The surface this binder covers is a patch of loops on a chagasin domain-containing protein (proteinase inhibitor family I42) from Nocardia. It mixes hydrophobic side chains, including valine, tryptophan and phenylalanine, with a charged aspartate and arginine.

Target sequence: MTGVLAAAAGCAATADPAPVSPELGTEFTLAPGETVRLDGDRLVVSFGDVPADSRCPAGADCVWEGDATVVTEVTAGGQRSRSELHTNSRFATGVTVGGYRIDLVSLRPSPPADGAVPAGDYRADLLVTRA

The starting design, a 64-residue minibinder: QNPPFYKYSKGPNELEFELKGKNYLVVKKDGKLYLYNLDSDDDDDYEEITEEEFDKMLDEVLAQ

Co-folded model of the target and the binder:
Amino acid sequence: MTGVLAAAAGCAATADPAPVSPELGTEFTLAPGETVRLDGDRLVVSFGDVPADSRCPAGADCVWEGDATVVTEVTAGGQRSRSELHTNSRFATGVTVGGYRIDLVSLRPSPPADGAVPAGDYRADLLVTRA
Amino acid sequence: QNPPFYKYSKGPNELEFELKGKNYLVVKKDGKLYLYNLDSDDDDDYEEITEEEFDKMLDEVLAQ
Repeated sequence: MTGVLAAAAGCAATADPAPVSPELGTEFTLAPGETVRLDGDRLVVSFGDVPADSRCPAGADCVWEGDATVVTEVTAGGQRSRSELHTNSRFATGVTVGGYRIDLVSLRPSPPADGAVPAGDYRADLLVTRA
Repeated sequence: QNPPFYKYSKGPNELEFELKGKNYLVVKKDGKLYLYNLDSDDDDDYEEITEEEFDKMLDEVLAQ
């Protein structure tokens, strides 16, 4: 499916170029449902969804920063694992899987003052390094 | 699995939590933090706290 999306990119060539495979040590961004291959296809990282988001809305004066949970799937060495990464440093903001460290750098956007971020609007900024 | 505080968040200005068997509410109003003891019947059982004091309480909640 992913290789065939190059044909879909041809359909909307105006929207986005073909996906760039990020290098280890370079931040990259995923939307929900997106998958990226890294380290010569030895590592596959997917952003699933955000099941919980209690972060302080932009411009609000909150009692605390809050937290959001970002579900990721990581395939390394043929092993697939699911991890919950958090935006708040009081919890786990990254995970070590299969010799790689996967960190959630940020989650955009902040919640609006009067509602929730629409599920499709989330963007997870990730960083993968060799553990 | 879920950290205890945000199960009790009532909004950006309030956080309810349990610490050492007691129920507390912290409210932020006009840039100031107020700590209420929810197990008390005394309307005067609240105090202004600093952000440092609040951070220490949150660390204690996570450690219990």

The patch comprises target Ser54, Pro57, Ala60, Asp61, Cys62, Val63, Trp64, Arg90 and Phe91. Each variant makes substitutions in the template, meaning the best binder so far. At first that is the starting design, which has no reliable predicted placement on the target. All structures and effects on binding here are computed, not measured.

## Gln1→Leu

If Gln1→Leu is the only difference from the template, does binding stay the same?

Prediction: Yes, about the same. The binder's first residue, in a loop, goes from polar to hydrophobic, and neither version settles convincingly on the target. The template is unchanged.

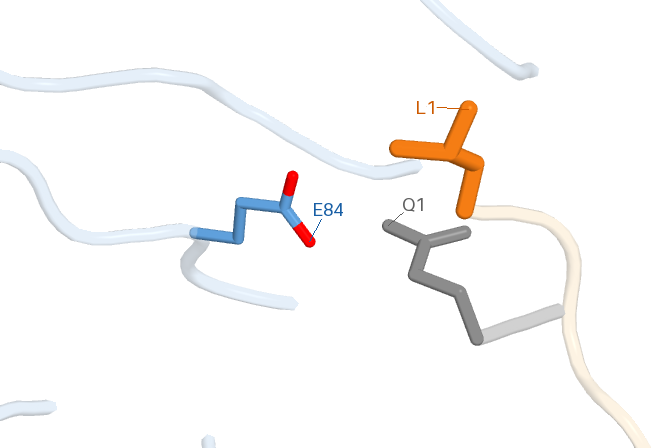
Gln1→Leu with target Glu84, the old binder laid onto the new pose; the old side chain is gray, the new one orange and target residues blue. Only one of the repeated predictions is pictured each time, with dashes for its possible hydrogen bonds; a bond that most other predictions lack is treated as absent in the text.

## Asp55→Tyr

Is Asp55→Tyr enhancing, neutral or detrimental for affinity?

Prediction: Neutral. An aromatic ring replaces a negative charge on the binder's helix, but the placement remains uncertain and the substitution is dropped.

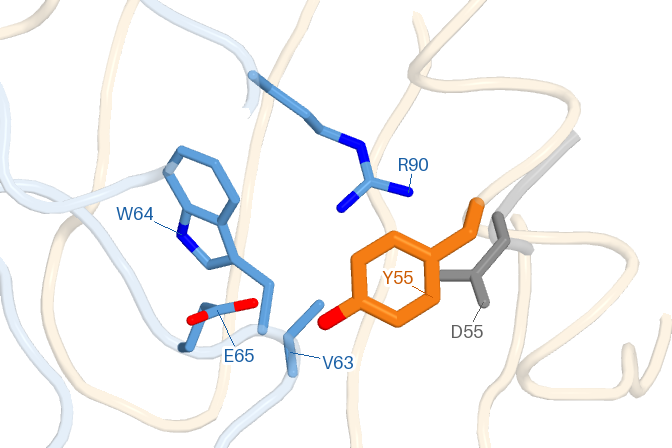
Asp55→Tyr with target Val63, Trp64, Glu65 and Arg90.

## Lys28→Glu

Would Lys28→Glu hurt how this binder sticks to the target?

Prediction: Yes, it is expected to hurt. This reverses a charge on the binder's third strand. Either losing the positive charge or gaining the negative one could matter, though there are no dependable contacts to consult. Lysine stays.

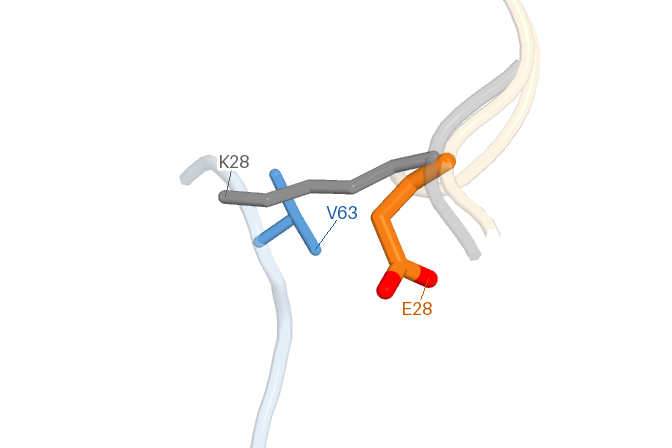
Lys28→Glu with target Val63, the old binder overlaid on the new pose.

## Lys28→Tyr

What happens to binding if we go with Lys28→Tyr?

Prediction: It gets weaker. Tyrosine is uncharged, so repulsion of an acidic side chain cannot explain both results here. With the placement still unresolved, the simplest inference is that lysine itself contributes something, and the template keeps it.

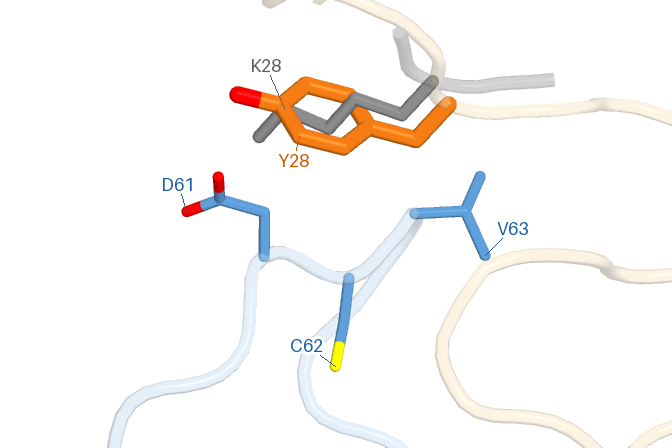
Lys28→Tyr with target Asp61, Cys62 and Val63.

## Phe54→Tyr

Before Phe54→Tyr goes on an order sheet, does it hurt binding?

Prediction: Yes, binding suffers. This helix residue gains only a hydroxyl, which can be costly in hydrophobic surroundings without a hydrogen-bond partner. That explanation is tentative, since neither version docks reliably. Phenylalanine is retained.

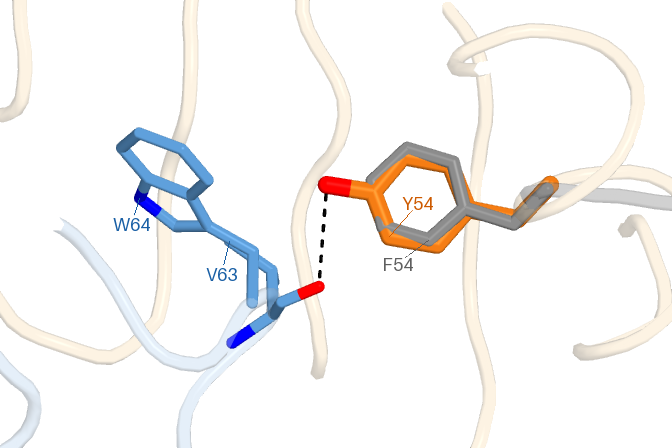
Phe54→Tyr with target Val63 and Trp64.

## Pro12→Ile + Leu33→Trp

With Pro12→Ile + Leu33→Trp as the only differences, does binding stay the same?

Prediction: No, it decreases. A binder loop loses proline's rigidity while the fourth strand gains a much bulkier side chain. Either could be responsible, and no trustworthy contacts separate them. Both are discarded.

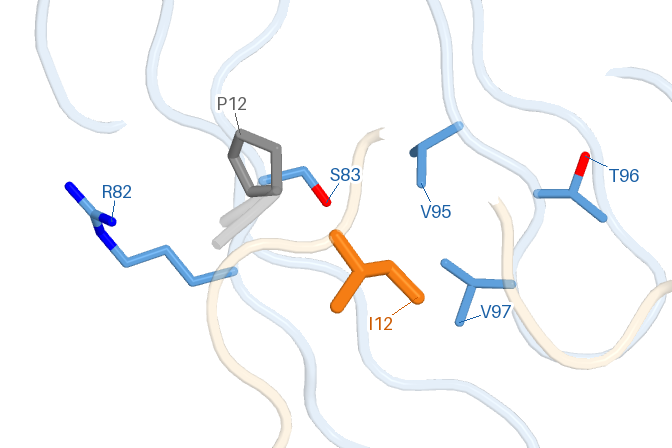
Pro12→Ile with target Arg82, Ser83, Val95, Thr96 and Val97, the old binder overlaid on the new pose.

## Pro3→Phe + Lys28→His

How does Pro3→Phe + Lys28→His rate for affinity: enhancing, neutral or detrimental?

Prediction: Detrimental. The binder's opening loop gains an aromatic ring, and its strand lysine becomes a shorter, mostly uncharged histidine. The result fits the earlier losses at position 28, but the placement is uncertain and Phe3 may contribute. Neither is kept.

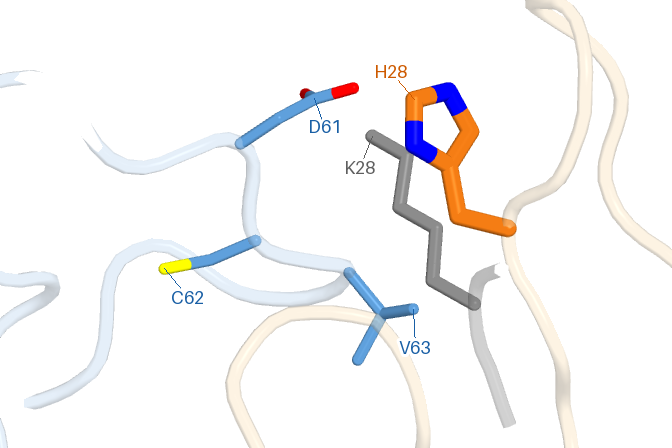
Lys28→His with target Asp61, Cys62 and Val63.

## Glu14→Met

Would Glu14→Met weaken the binder's hold?

Prediction: No, likely no real effect. The glutamate on the binder's second strand has no assignable contacts, while methionine just grazes target Val63. So light a touch apparently adds little, and the template stands.

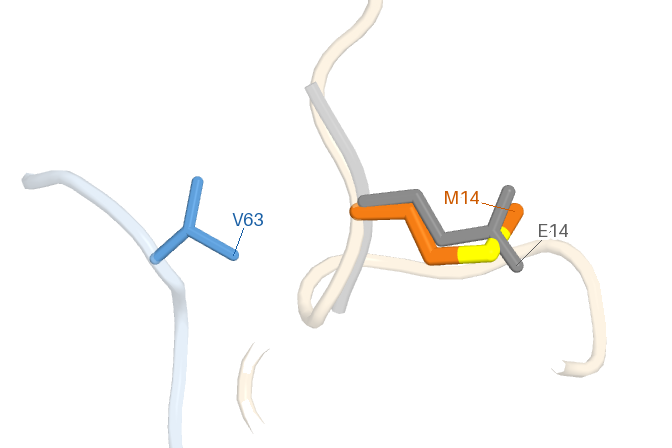
Glu14→Met with target Val63.

## Phe5→Tyr

What does Phe5→Tyr do to binding?

Prediction: It is roughly unchanged. The extra hydroxyl seems better tolerated in the binder's opening loop than at position 54, but brings no defined docking. It is not carried forward.

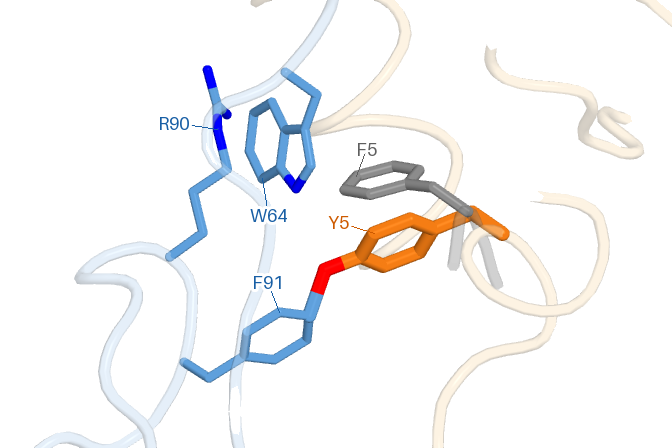
Phe5→Tyr with target Trp64, Arg90 and Phe91.

## Leu33→Met

Before ordering Leu33→Met, should we expect it to hurt binding?

Prediction: No, it is essentially neutral. Methionine keeps this site on the binder's fourth strand hydrophobic and similar in size. The interface remains unresolved, and leucine stays.

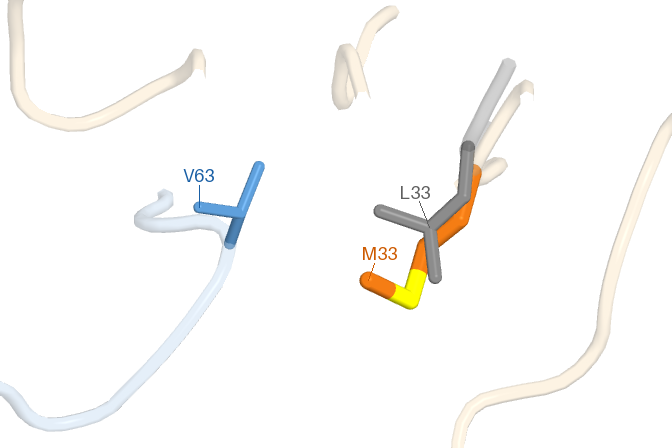
Leu33→Met with target Val63.

## Pro3→Lys + Leu58→Phe

If only Pro3→Lys + Leu58→Phe separates a variant from the template, is binding the same?

Prediction: Yes, roughly. The binder gains a positive charge in its opening loop and a ring on its helix without finding a clear placement. Both could be neutral, or their effects could cancel. Neither is adopted.

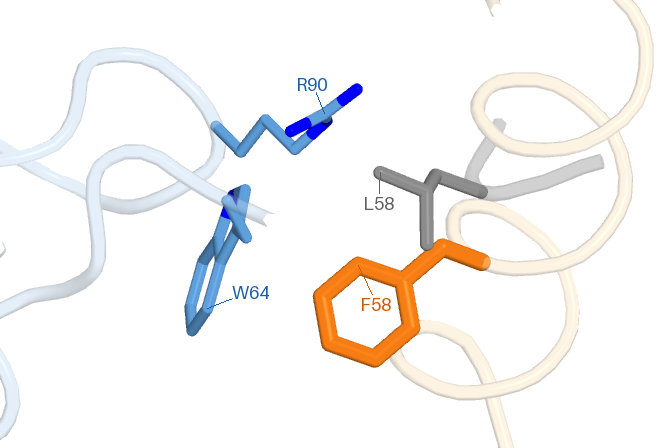
Leu58→Phe with target Trp64 and Arg90.

## Tyr6→Asn

Is the effect of Tyr6→Asn on affinity enhancing, neutral or detrimental?

Prediction: Neutral. A small amide replaces a ring in the binder's opening loop. With no reliable interface before or after, this says little about the ring's role. The template keeps tyrosine.

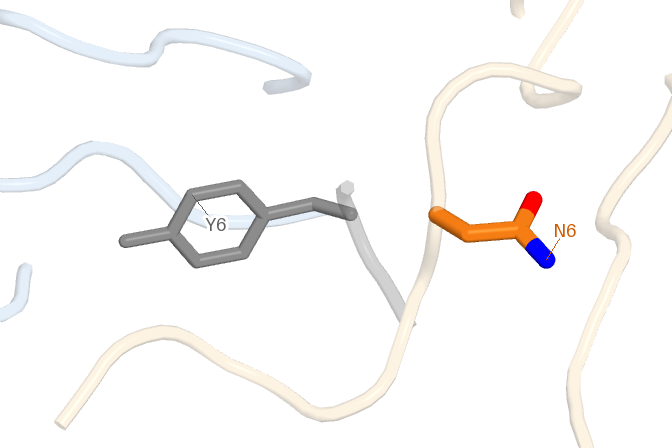
Tyr6→Asn, the old binder overlaid on the new pose, with no target residue close enough to draw.

## Glu14→Trp

Would Glu14→Trp make the binder stick less well?

Prediction: No, probably no real change. Even a very large hydrophobic side chain on the second strand leaves the docking uncertain. Like methionine here, it is set aside.

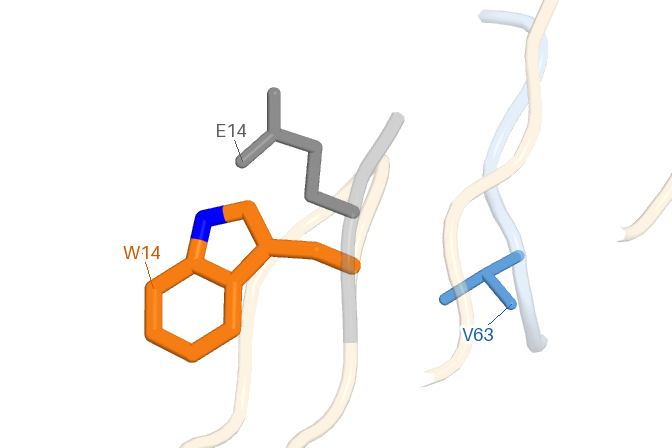
Glu14→Trp with target Val63.

## Lys28→Met

What happens to binding with Lys28→Met?

Prediction: It weakens. Methionine resembles lysine's long, flexible stem but lacks its charged tip. No contacts can be trusted here, but this result and the earlier replacements suggest that the positive charge matters. Lysine stays again.

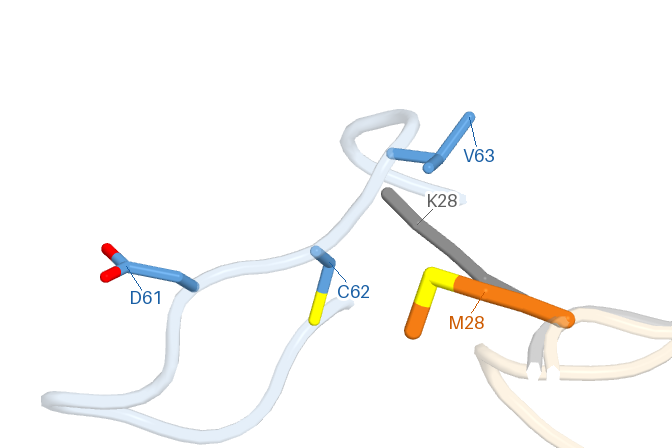
Lys28→Met with target Asp61, Cys62 and Val63, the old binder overlaid on the new pose.

## Gln1→Lys

Before Gln1→Lys joins an order, does it cost any binding?

Prediction: No, it is essentially neutral. A positive charge at the binder's first residue does no more to settle its placement than leucine does. Glutamine remains.

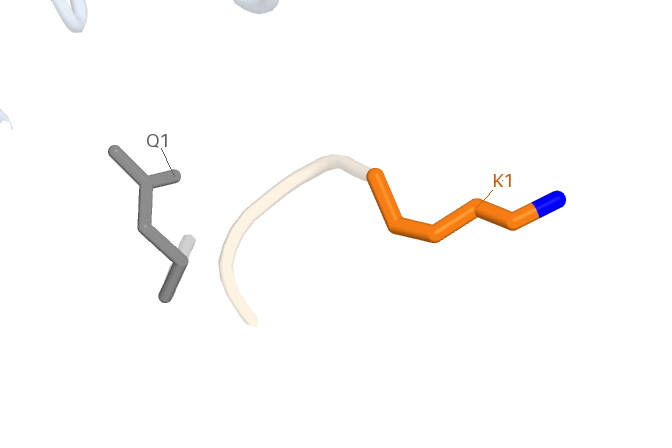
Gln1→Lys, the old binder overlaid on the new pose, with no target residue near enough to show.

## Glu14→Asp

If Glu14→Asp is the sole change, does binding hold steady?

Prediction: Yes, it stays about the same. The strand residue shortens but keeps its charge, and docking is still undefined. Binder position 14 appears indifferent to the sizes and charges tried, and the template is unchanged.

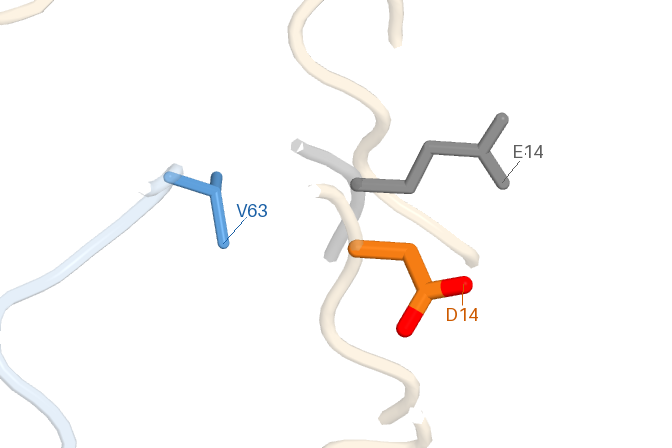
Glu14→Asp with target Val63.

## Leu62→Val

How should we classify Leu62→Val for affinity: enhancing, neutral or detrimental?

Prediction: Enhancing. With leucine near the end of its helix, the binder has no reliable placement. Valine there rests against target Arg90 and Phe91. The shorter hydrophobic side chain may fit better beside the arginine's stem and the phenylalanine's ring, letting the helix settle. This variant becomes the template.

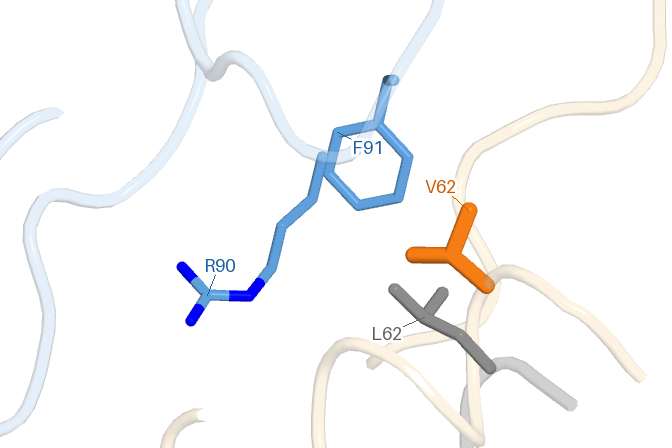
Leu62→Val with target Arg90 and Phe91.

## Asn13→Tyr

Would Asn13→Tyr hurt how the new template sticks?

Prediction: No, it should help. The asparagine in this binder loop only brushes target Val63, whereas tyrosine lies against target Asp61. Its longer reach and broad ring plausibly cover more of the target loop. Tyr13 joins Val62 in the template.

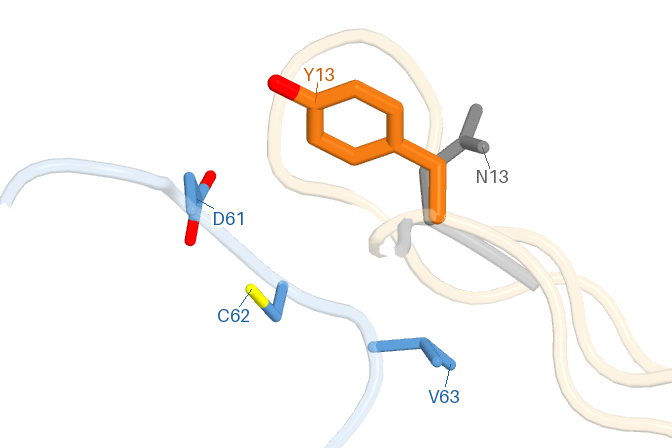
Asn13→Tyr with target Asp61, Cys62 and Val63.

## Lys7→Ile + Asp55→Ala

What happens to binding if we go with Lys7→Ile + Asp55→Ala?

Prediction: It improves greatly. On the binder's first strand, Lys7 makes no consistent target contact, while Ile7 nestles against target Trp64 and Phe91. A branched hydrophobic residue suits both a strand and those aromatic neighbours.

On the helix, Ala55 keeps the backbone hydrogen bond to target Arg90 but gives up the aspartate's salt bridge to it. Some packing disappears elsewhere too: binder Phe5 with target Trp64, binder Pro12 with target Cys62, and binder Leu33 with target Val63. The new hydrophobic contact may outweigh these losses, and alanine may steady the helix, but neither substitution is tested alone, so the credit belongs to the pair. Both are kept.

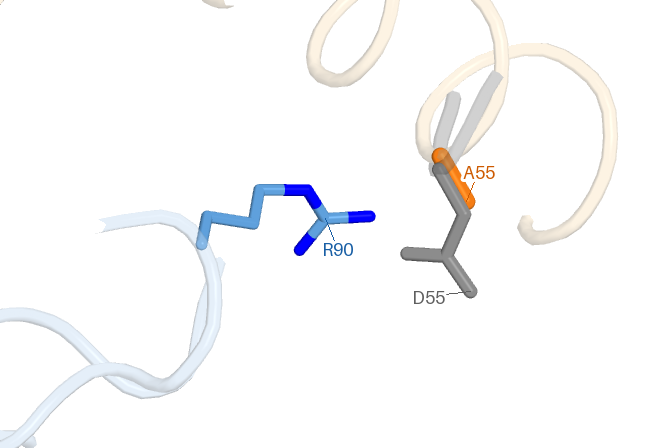
Asp55→Ala with target Arg90.

## What this target wants

The best design carries Lys7→Ile + Asn13→Tyr + Asp55→Ala + Leu62→Val. It has a confidently modelled interface and is predicted to bind far better than the start.

Final sequence: QNPPFYIYSKGPYELEFELKGKNYLVVKKDGKLYLYNLDSDDDDDYEEITEEEFAKMLDEVVAQ

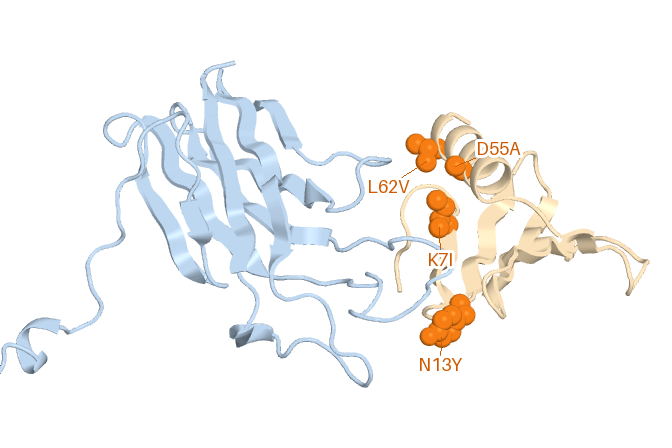
The final complex, with the target pale blue, the binder pale orange and side chains that differ from the start as orange spheres.

The predictions favor hydrophobic cover for target Val63, Trp64 and Phe91. Binder Ile7 spans the two aromatic residues, with Phe5 also meeting target Phe91. Binder Leu15 touches target Val63 and Trp64, and binder Val26 and Phe54 close around that same valine.

At target Asp61 and Cys62, they favor an aromatic residue at binder position 13 and lysine at 28. Tyr13 lies against both target residues. Lys28 forms a salt bridge with Asp61, hydrogen-bonds to the Cys62 backbone and packs against Asp61 and Val63, which may explain why every variant replacing it fares worse. Nearby, binder Pro12 makes a backbone-to-backbone hydrogen bond with target Val63.

At target Arg90, they favor a helix offering both packing and polar partners. Binder Leu58 and the compact Val62 supply the packing, with Val62 also reaching target Phe91. Binder Asp59 supplies a salt bridge and Ala55 a backbone hydrogen bond, so position 55 appears not to need a charge. Binder positions 15, 26 and 59 are never varied, and their roles rest on the modelled structure alone.

The predictions argue against replacing binder Lys28, adding a hydroxyl to Phe54, or combining Ile12 with Trp33. The substitutions at binder positions 1 and 14 offer no predicted gain, although a neutral result on a template without a settled placement is weak evidence that a position is free to change.